# Binder design against a Cytophagales two-component system response regulator

Target sequence: MIAPFQTRFIHILLADDDEDDRFLIKEAFQRQFTNCQVSTVDNGEELLDFLNDYDQEEAFNRQLPDLILLDLNMPRLDGRNALKLIKQNPAWRHIPIIIMTTSDASPDIELSYLNGANSFITKPATFQQLTHVASVIGQYWFDVVTTCNHTVEK

Starting minibinder sequence: MSELSREEIIEIAEKQLPSKEEILKKYPGGSLEYEFEEVEDEDGDEYNVVIFKLVDANGKLLAMVAIEDGDDYEERIKLFKALLTIVLSYN

Co-folded model of the target and the binder:
Amino acid sequence: MIAPFQTRFIHILLADDDEDDRFLIKEAFQRQFTNCQVSTVDNGEELLDFLNDYDQEEAFNRQLPDLILLDLNMPRLDGRNALKLIKQNPAWRHIPIIIMTTSDASPDIELSYLNGANSFITKPATFQQLTHVASVIGQYWFDVVTTCNHTVEK
Amino acid sequence: MSELSREEIIEIAEKQLPSKEEILKKYPGGSLEYEFEEVEDEDGDEYNVVIFKLVDANGKLLAMVAIEDGDDYEERIKLFKALLTIVLSYN
Repeated sequence: MIAPFQTRFIHILLADDDEDDRFLIKEAFQRQFTNCQVSTVDNGEELLDFLNDYDQEEAFNRQLPDLILLDLNMPRLDGRNALKLIKQNPAWRHIPIIIMTTSDASPDIELSYLNGANSFITKPATFQQLTHVASVIGQYWFDVVTTCNHTVEK
Repeated sequence: MSELSREEIIEIAEKQLPSKEEILKKYPGGSLEYEFEEVEDEDGDEYNVVIFKLVDANGKLLAMVAIEDGDDYEERIKLFKALLTIVLSYN
């Protein structure tokens, strides 16, 4: 078996207003995957600005995320509105979005998923579990990248 | 692309996901649910959504994936499997 010498660079965007969670999740991904970059934003406006800067500037090092991890418990709430706008934009709607939050689920959260989100997971309580989250999500994304990037192939 | 029936979608998922017995051992009283919804966009056009979710005994949503018309069902089911693997590992 050939090791992935042509390792694709994986870009994860984390939207979470909790400084400790941003740090821990970023560290967990980057320690386990040397080809992984984690960018962070702390509210929905910054999330959209991040994506728009890719479209508006030719600044180097701009790469659309391969995955967005989003916490709905951010100030300036518009994670739901950000999800809608991302889903409606042909340049961004393909980006997988996983909601990862500690809040109790409610009917409003489930309706938000129907209108914009693709997936949800309850946030773990411990750092050890955060490391495991990064391992599993990273491995899933690596498997998708190496075996199939053809969501439109029949 | 052939359209898959609800039974076919569930069969595909059950071949890949942890068994209900395994899940309920970790989350007694919880449920693994498969919901089929028709949703209307702003233009009034309808599309289908399949929702896979795990809920605990208190009704808390632990994991979910929504799969819309046009999505690759197998890739989305693999994502749900990954999310289930995570929540089954929680202490």

All structures and binding effects described here are computed and would need to be confirmed by experiment.

## Met64Ile and Asn91Gln

Met64Ile with Asn91Gln in the binder, compared with the running best (here the starting design), produces much looser predicted binding. Met64, on the binder's third strand, lies against target Tyr113 and pairs its backbone with target Phe120, while the loop residue Asn91 only grazes target Gln129. The candidate has no reliable bound structure. Branched isoleucine may fit less well than flexible methionine, but neither replacement is tested alone.

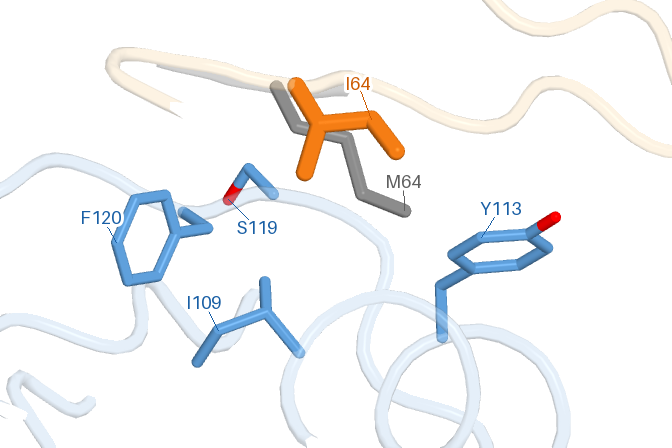
Met64Ile near target Tyr113 and Phe120, with the old side chain in gray, the new one in orange and target residues in blue. Only one of the repeated predictions is pictured each time, with dashes for its possible hydrogen bonds; a bond that most other predictions lack is treated as absent in the text.

## Leu79Lys

If we introduce Leu79Lys, we can expect much looser binding. Leu79, in the binder's third helix, rests against target Tyr140, and with lysine the binder cannot be placed with any certainty. A charge is probably costly on this aromatic surface.

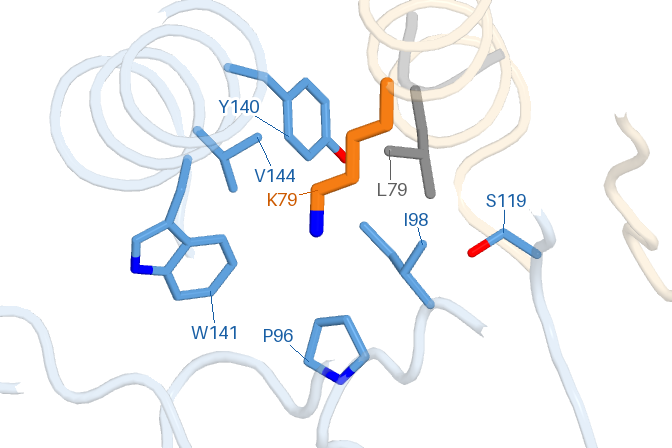
Leu79Lys laid onto the earlier design's pose, near target Tyr140 and Trp141.

## Met64Tyr and Tyr90Arg

A quick look at Met64Tyr with Tyr90Arg: the pair seems to hurt predicted binding badly. Binder Tyr90, in the loop after the third helix, hydrogen-bonds to the backbone of target Thr122 and nestles against Thr122, Pro124 and Gln129. No dependable complex emerges. Arginine gives up that flat ring, and tyrosine at 64 may crowd target Tyr113, so either could be responsible.

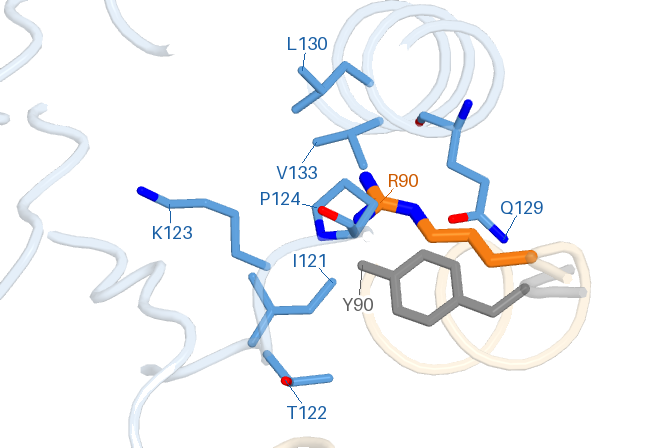
Tyr90Arg laid onto the earlier design's pose, near target Thr122, Pro124 and Gln129.

## Met1Val and Leu79Ile

Met1Val with Leu79Ile, set against the running best, produces looser predicted binding. Binder position 1 has no lasting contact with the target before or after. Ile79 keeps target Tyr140, adds a backbone hydrogen bond to it and reaches Trp141. However, binder Met64 loses target Tyr113, and binder Glu35 comes close to the like-charged target Glu110. These shifts may outweigh the gains, which include binder Leu61 meeting target Ile109.

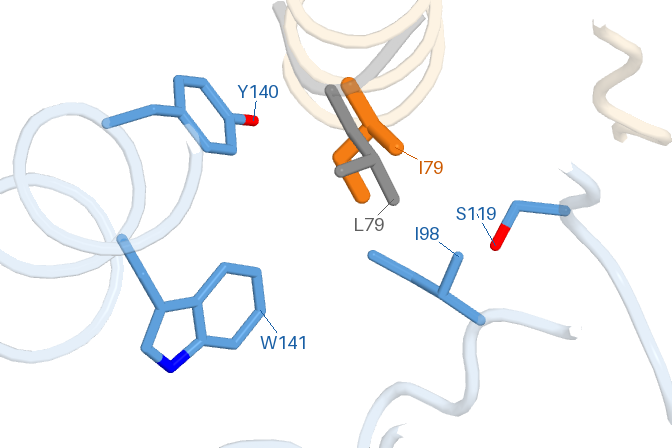
Leu79Ile beside target Tyr140 and Trp141.

## Glu42Phe and Leu62His

With Glu42Phe and Leu62His introduced, we expect looser binding. In a binder loop, Glu42 only brushes target Gln88, whereas Phe42 lies against Lys84 and Gln88. On the third strand, His62 keeps both the backbone pairing and the side-chain contact that Leu62 makes with target Thr122. The contacts do not explain the decline.

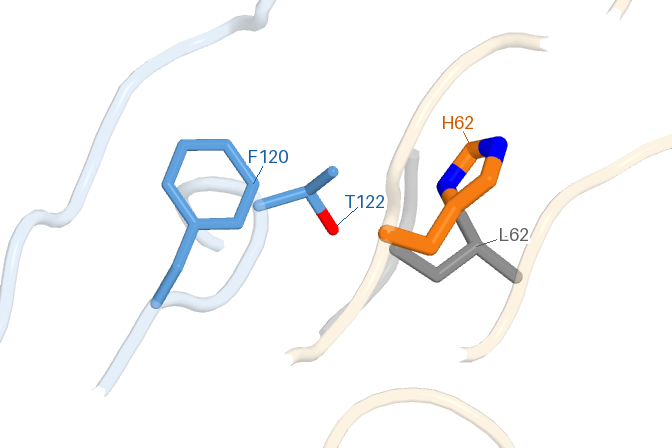
Leu62His beside target Phe120 and Thr122.

## Leu61Asp

On a quick pass, Leu61Asp seems to hurt predicted binding severely. Leu61, in the loop leading into the binder's third strand, leans on target Phe120. With aspartate, the bound arrangement becomes uncertain. A short, charged side chain is probably a poor cover for that nonpolar ring.

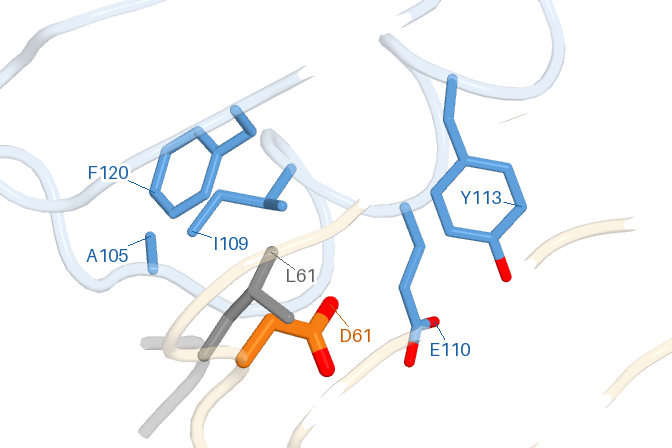
Leu61Asp near target Ile109, Glu110 and Phe120.

## Leu79Pro and Tyr90Asn

Leu79Pro with Tyr90Asn, compared with the running best, produces far looser predicted binding. Both affect binder residues that touch the target, at Tyr140 and around Pro124 respectively, and no trustworthy complex results. Proline tends to break helices and asparagine is much smaller than tyrosine, but their effects cannot be separated.

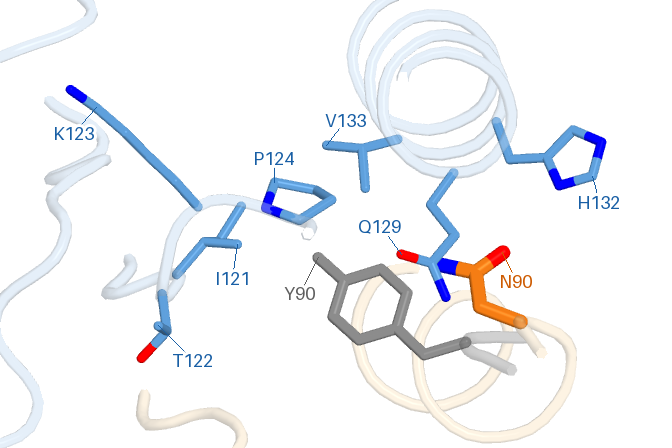
Tyr90Asn near target Thr122, Pro124 and Gln129.

## Tyr90Gln

If we introduce Tyr90Gln alone, we can expect far looser binding. The binder again lacks a well-defined position on the target. Glutamine can form hydrogen bonds, so polarity alone appears insufficient. The site probably needs tyrosine's ring against target Pro124, together with its reach to the Thr122 backbone.

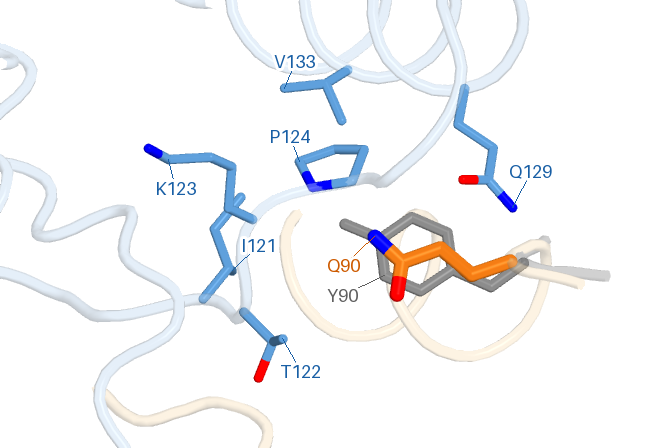
Tyr90Gln near target Thr122, Pro124 and Gln129.

## Ala63Phe

A quick look at Ala63Phe: it seems to hurt predicted binding greatly. Binder Ala63 sits between the strand residues that pair with the target and makes only glancing contact with target Phe120 and Ile121. Phenylalanine leaves no credible bound structure. Light contact need not mean spare room, and a large ring may prevent the strands from meeting.

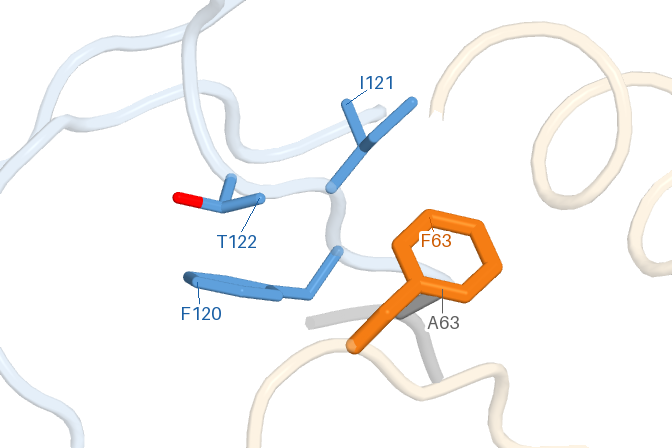
Ala63Phe laid onto the earlier design's pose, near target Phe120, Ile121 and Thr122.

## Ala63Asp and Met64Gln

Ala63Asp with Met64Gln, relative to the running best, produces much looser predicted binding. No reliable complex is found. Aspartate would put a charge near target Ile121, and glutamine would offer target Tyr113 a more polar partner than methionine. Either could destabilize the strand pairing.

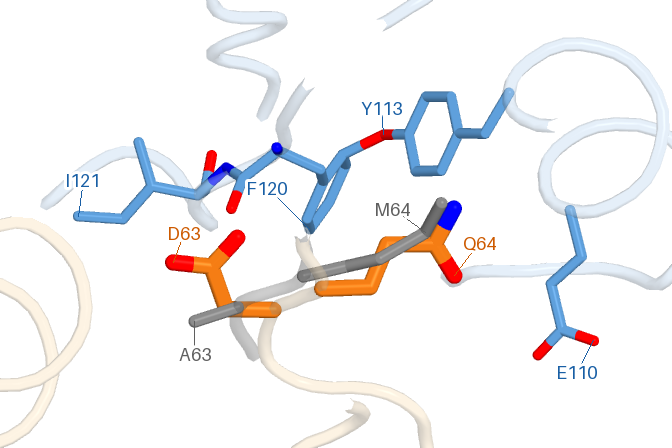
Met64Gln and Ala63Asp laid onto the earlier design's pose, near target Tyr113, Phe120 and Ile121.

## Ser19Asn and Tyr90Asn

Introducing Ser19Asn with Tyr90Asn, we expect much looser binding. Binder Ser19 is a loop residue with no persistent target contact, and the candidate's placement is uncertain. Losing the tyrosine beside target Pro124 is the likelier cause, since Tyr90Gln alone has a similar effect, though Ser19Asn is not tested separately.

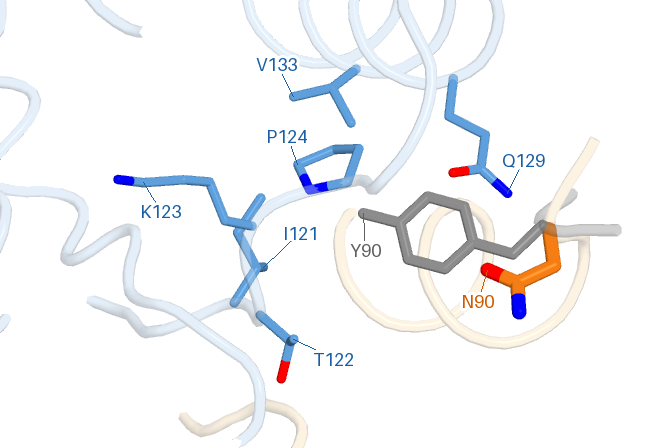
Tyr90Asn near target Ile121, Thr122, Pro124 and Gln129.

## Leu61Ile and Glu75Gly

On a quick pass, Leu61Ile with Glu75Gly seems to hurt predicted binding sharply. Binder Ile61 retains target Phe120 and adds Ile109. Gly75 makes a backbone hydrogen bond to target Tyr140, which Glu75 only skims, and binder Ile51 gains target Tyr113. These contacts do not account for the loss. Glycine may weaken the binder's third helix, but that is conjecture.

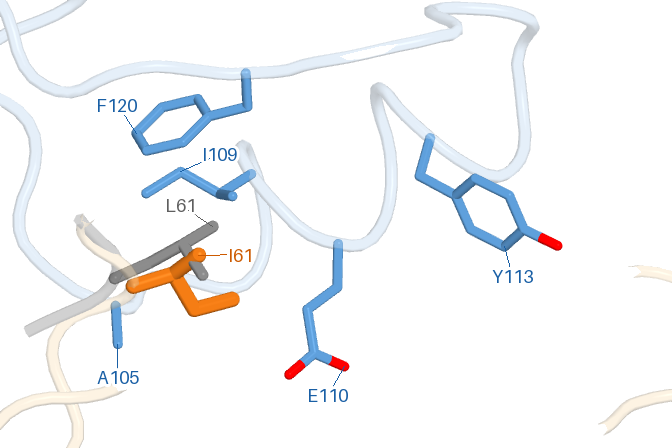
Leu61Ile near target Ile109, Tyr113 and Phe120.

## Lys53Gln and Val65Gln

Lys53Gln with Val65Gln, compared with the running best, produces tighter predicted binding. On the binder's second strand, Lys53 forms a salt bridge with target Glu110, while Gln53 has no sustained contact. On the third, Val65 simply touches target Ser119, whereas Gln65 hydrogen-bonds to Ser119 and to the backbone of Asn118. Binder Met64 and Ala66 also settle against Asn118.

A longer, polar side chain plausibly suits this polar end of the target strand, although neither replacement is isolated. Both carry forward into the new running best.

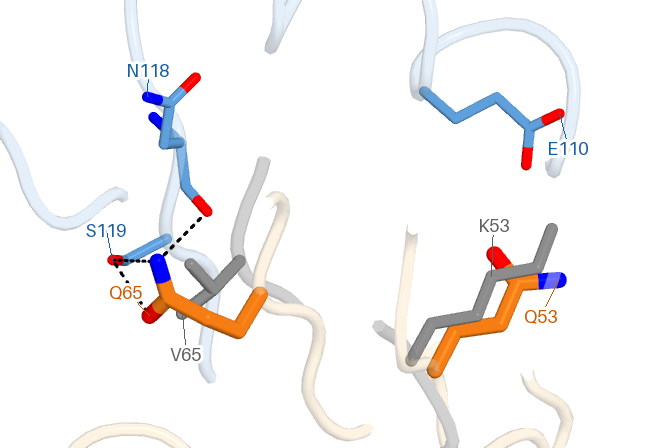
Val65Gln and Lys53Gln with target Glu110, Asn118 and Ser119.

## Leu79Phe

If we introduce Leu79Phe, we can expect tighter binding. In the running best, binder Leu79 touches target Tyr140 and Trp141. Phe79 keeps both and extends to Val136 and Ile137. Along the same binder helix, Arg76 gains target Trp141, Ala82 gains Val136 and Ile86 gains His132. In exchange, Ile86 leaves target Ile121, and binder Met64 and Ala66 lose their packing against Asn118.

The larger aromatic ring probably fills this hydrophobic patch more completely than leucine or isoleucine, without lysine's charge or proline's strain on the helix. Phe79 joins the running best.

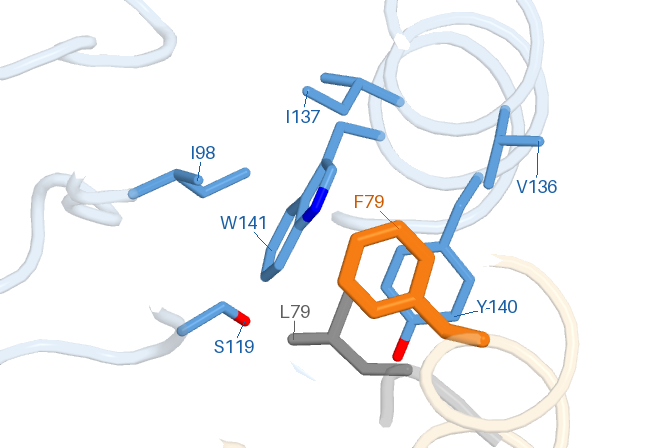
Leu79Phe beside target Val136, Ile137, Tyr140 and Trp141.

## Gln53Tyr and Ala66Arg

A quick look at Gln53Tyr with Ala66Arg: the pair seems to help predicted binding. Binder position 53 still has no regular contact with the target. Arg66, on the third strand, preserves alanine's backbone hydrogen bond with target Asn118 and lays its long side chain against Gly116 and Asn118. Binder Leu62 also regains side-chain contact with target Thr122. Added coverage of the target loop may explain the gain, but Tyr53 could contribute indirectly. Both replacements are kept.

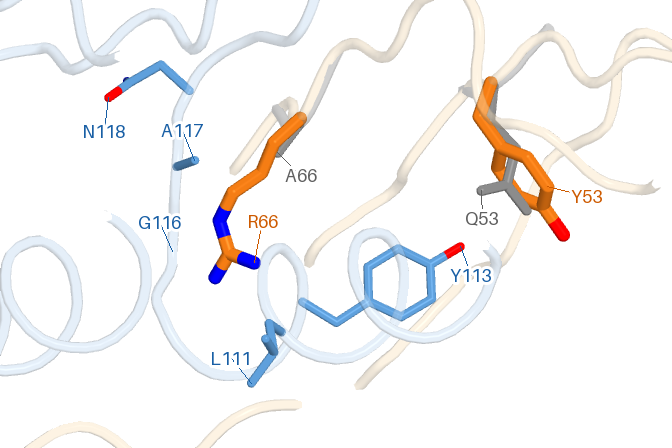
Ala66Arg and Gln53Tyr, with target residues including Tyr113, Gly116 and Asn118.

## The resulting design

The best design overall carries Lys53Tyr, Val65Gln, Ala66Arg and Leu79Phe. It is predicted to bind far better than the starting design, with a confidently modelled interface.

Final sequence: MSELSREEIIEIAEKQLPSKEEILKKYPGGSLEYEFEEVEDEDGDEYNVVIFYLVDANGKLLAMQRIEDGDDYEERIKFFKALLTIVLSYN

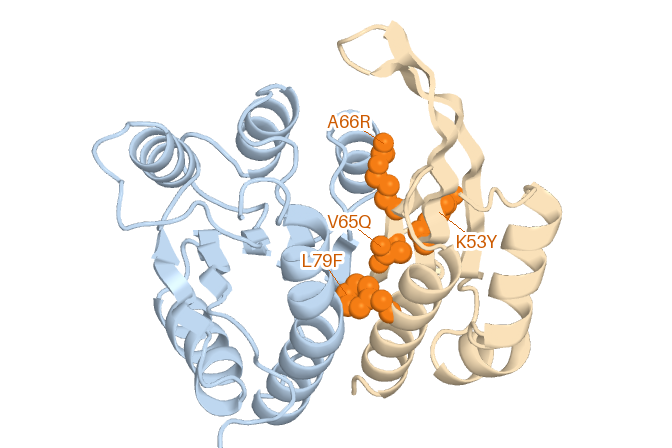
The whole final complex, with the target in pale blue, the binder in pale orange and side chains that differ from the start as orange spheres.

## What this target wants from a binder

The predictions favor a binder strand that extends the target's sheet, with the backbones of binder residues 62, 64 and 66 paired to target Thr122, Phe120 and Asn118. Along it, they favor leucine at 61 against target Ile109 and Phe120, a small alanine at 63, and long polar side chains at 65 and 66 near target Gly116, Asn118 and Ser119. Leu62 and Met64 are worth keeping, although they are only ever replaced alongside other residues.

They also favor a binder helix that presents nonpolar side chains to the target's helix from His132 to Trp141. Phe79 is the best-supported gain, accompanied by Ala82 and Ile86, while Val87 covers target Ile121. Just beyond the helix, binder Tyr90 appears essential against target Thr122 and Pro124. At the periphery, binder Glu42 forms a salt bridge with target Arg93 in the final model, whereas the original bridge to target Glu110 appears dispensable.

The predictions argue against charge at binder positions 61 and 79, bulk at 63 and loss of the ring at 90. Proline or glycine in the binding helix also warrants caution, though each appears only in a paired replacement. Extra contacts alone are an unreliable guide, since several candidates gain them and still have looser predicted binding.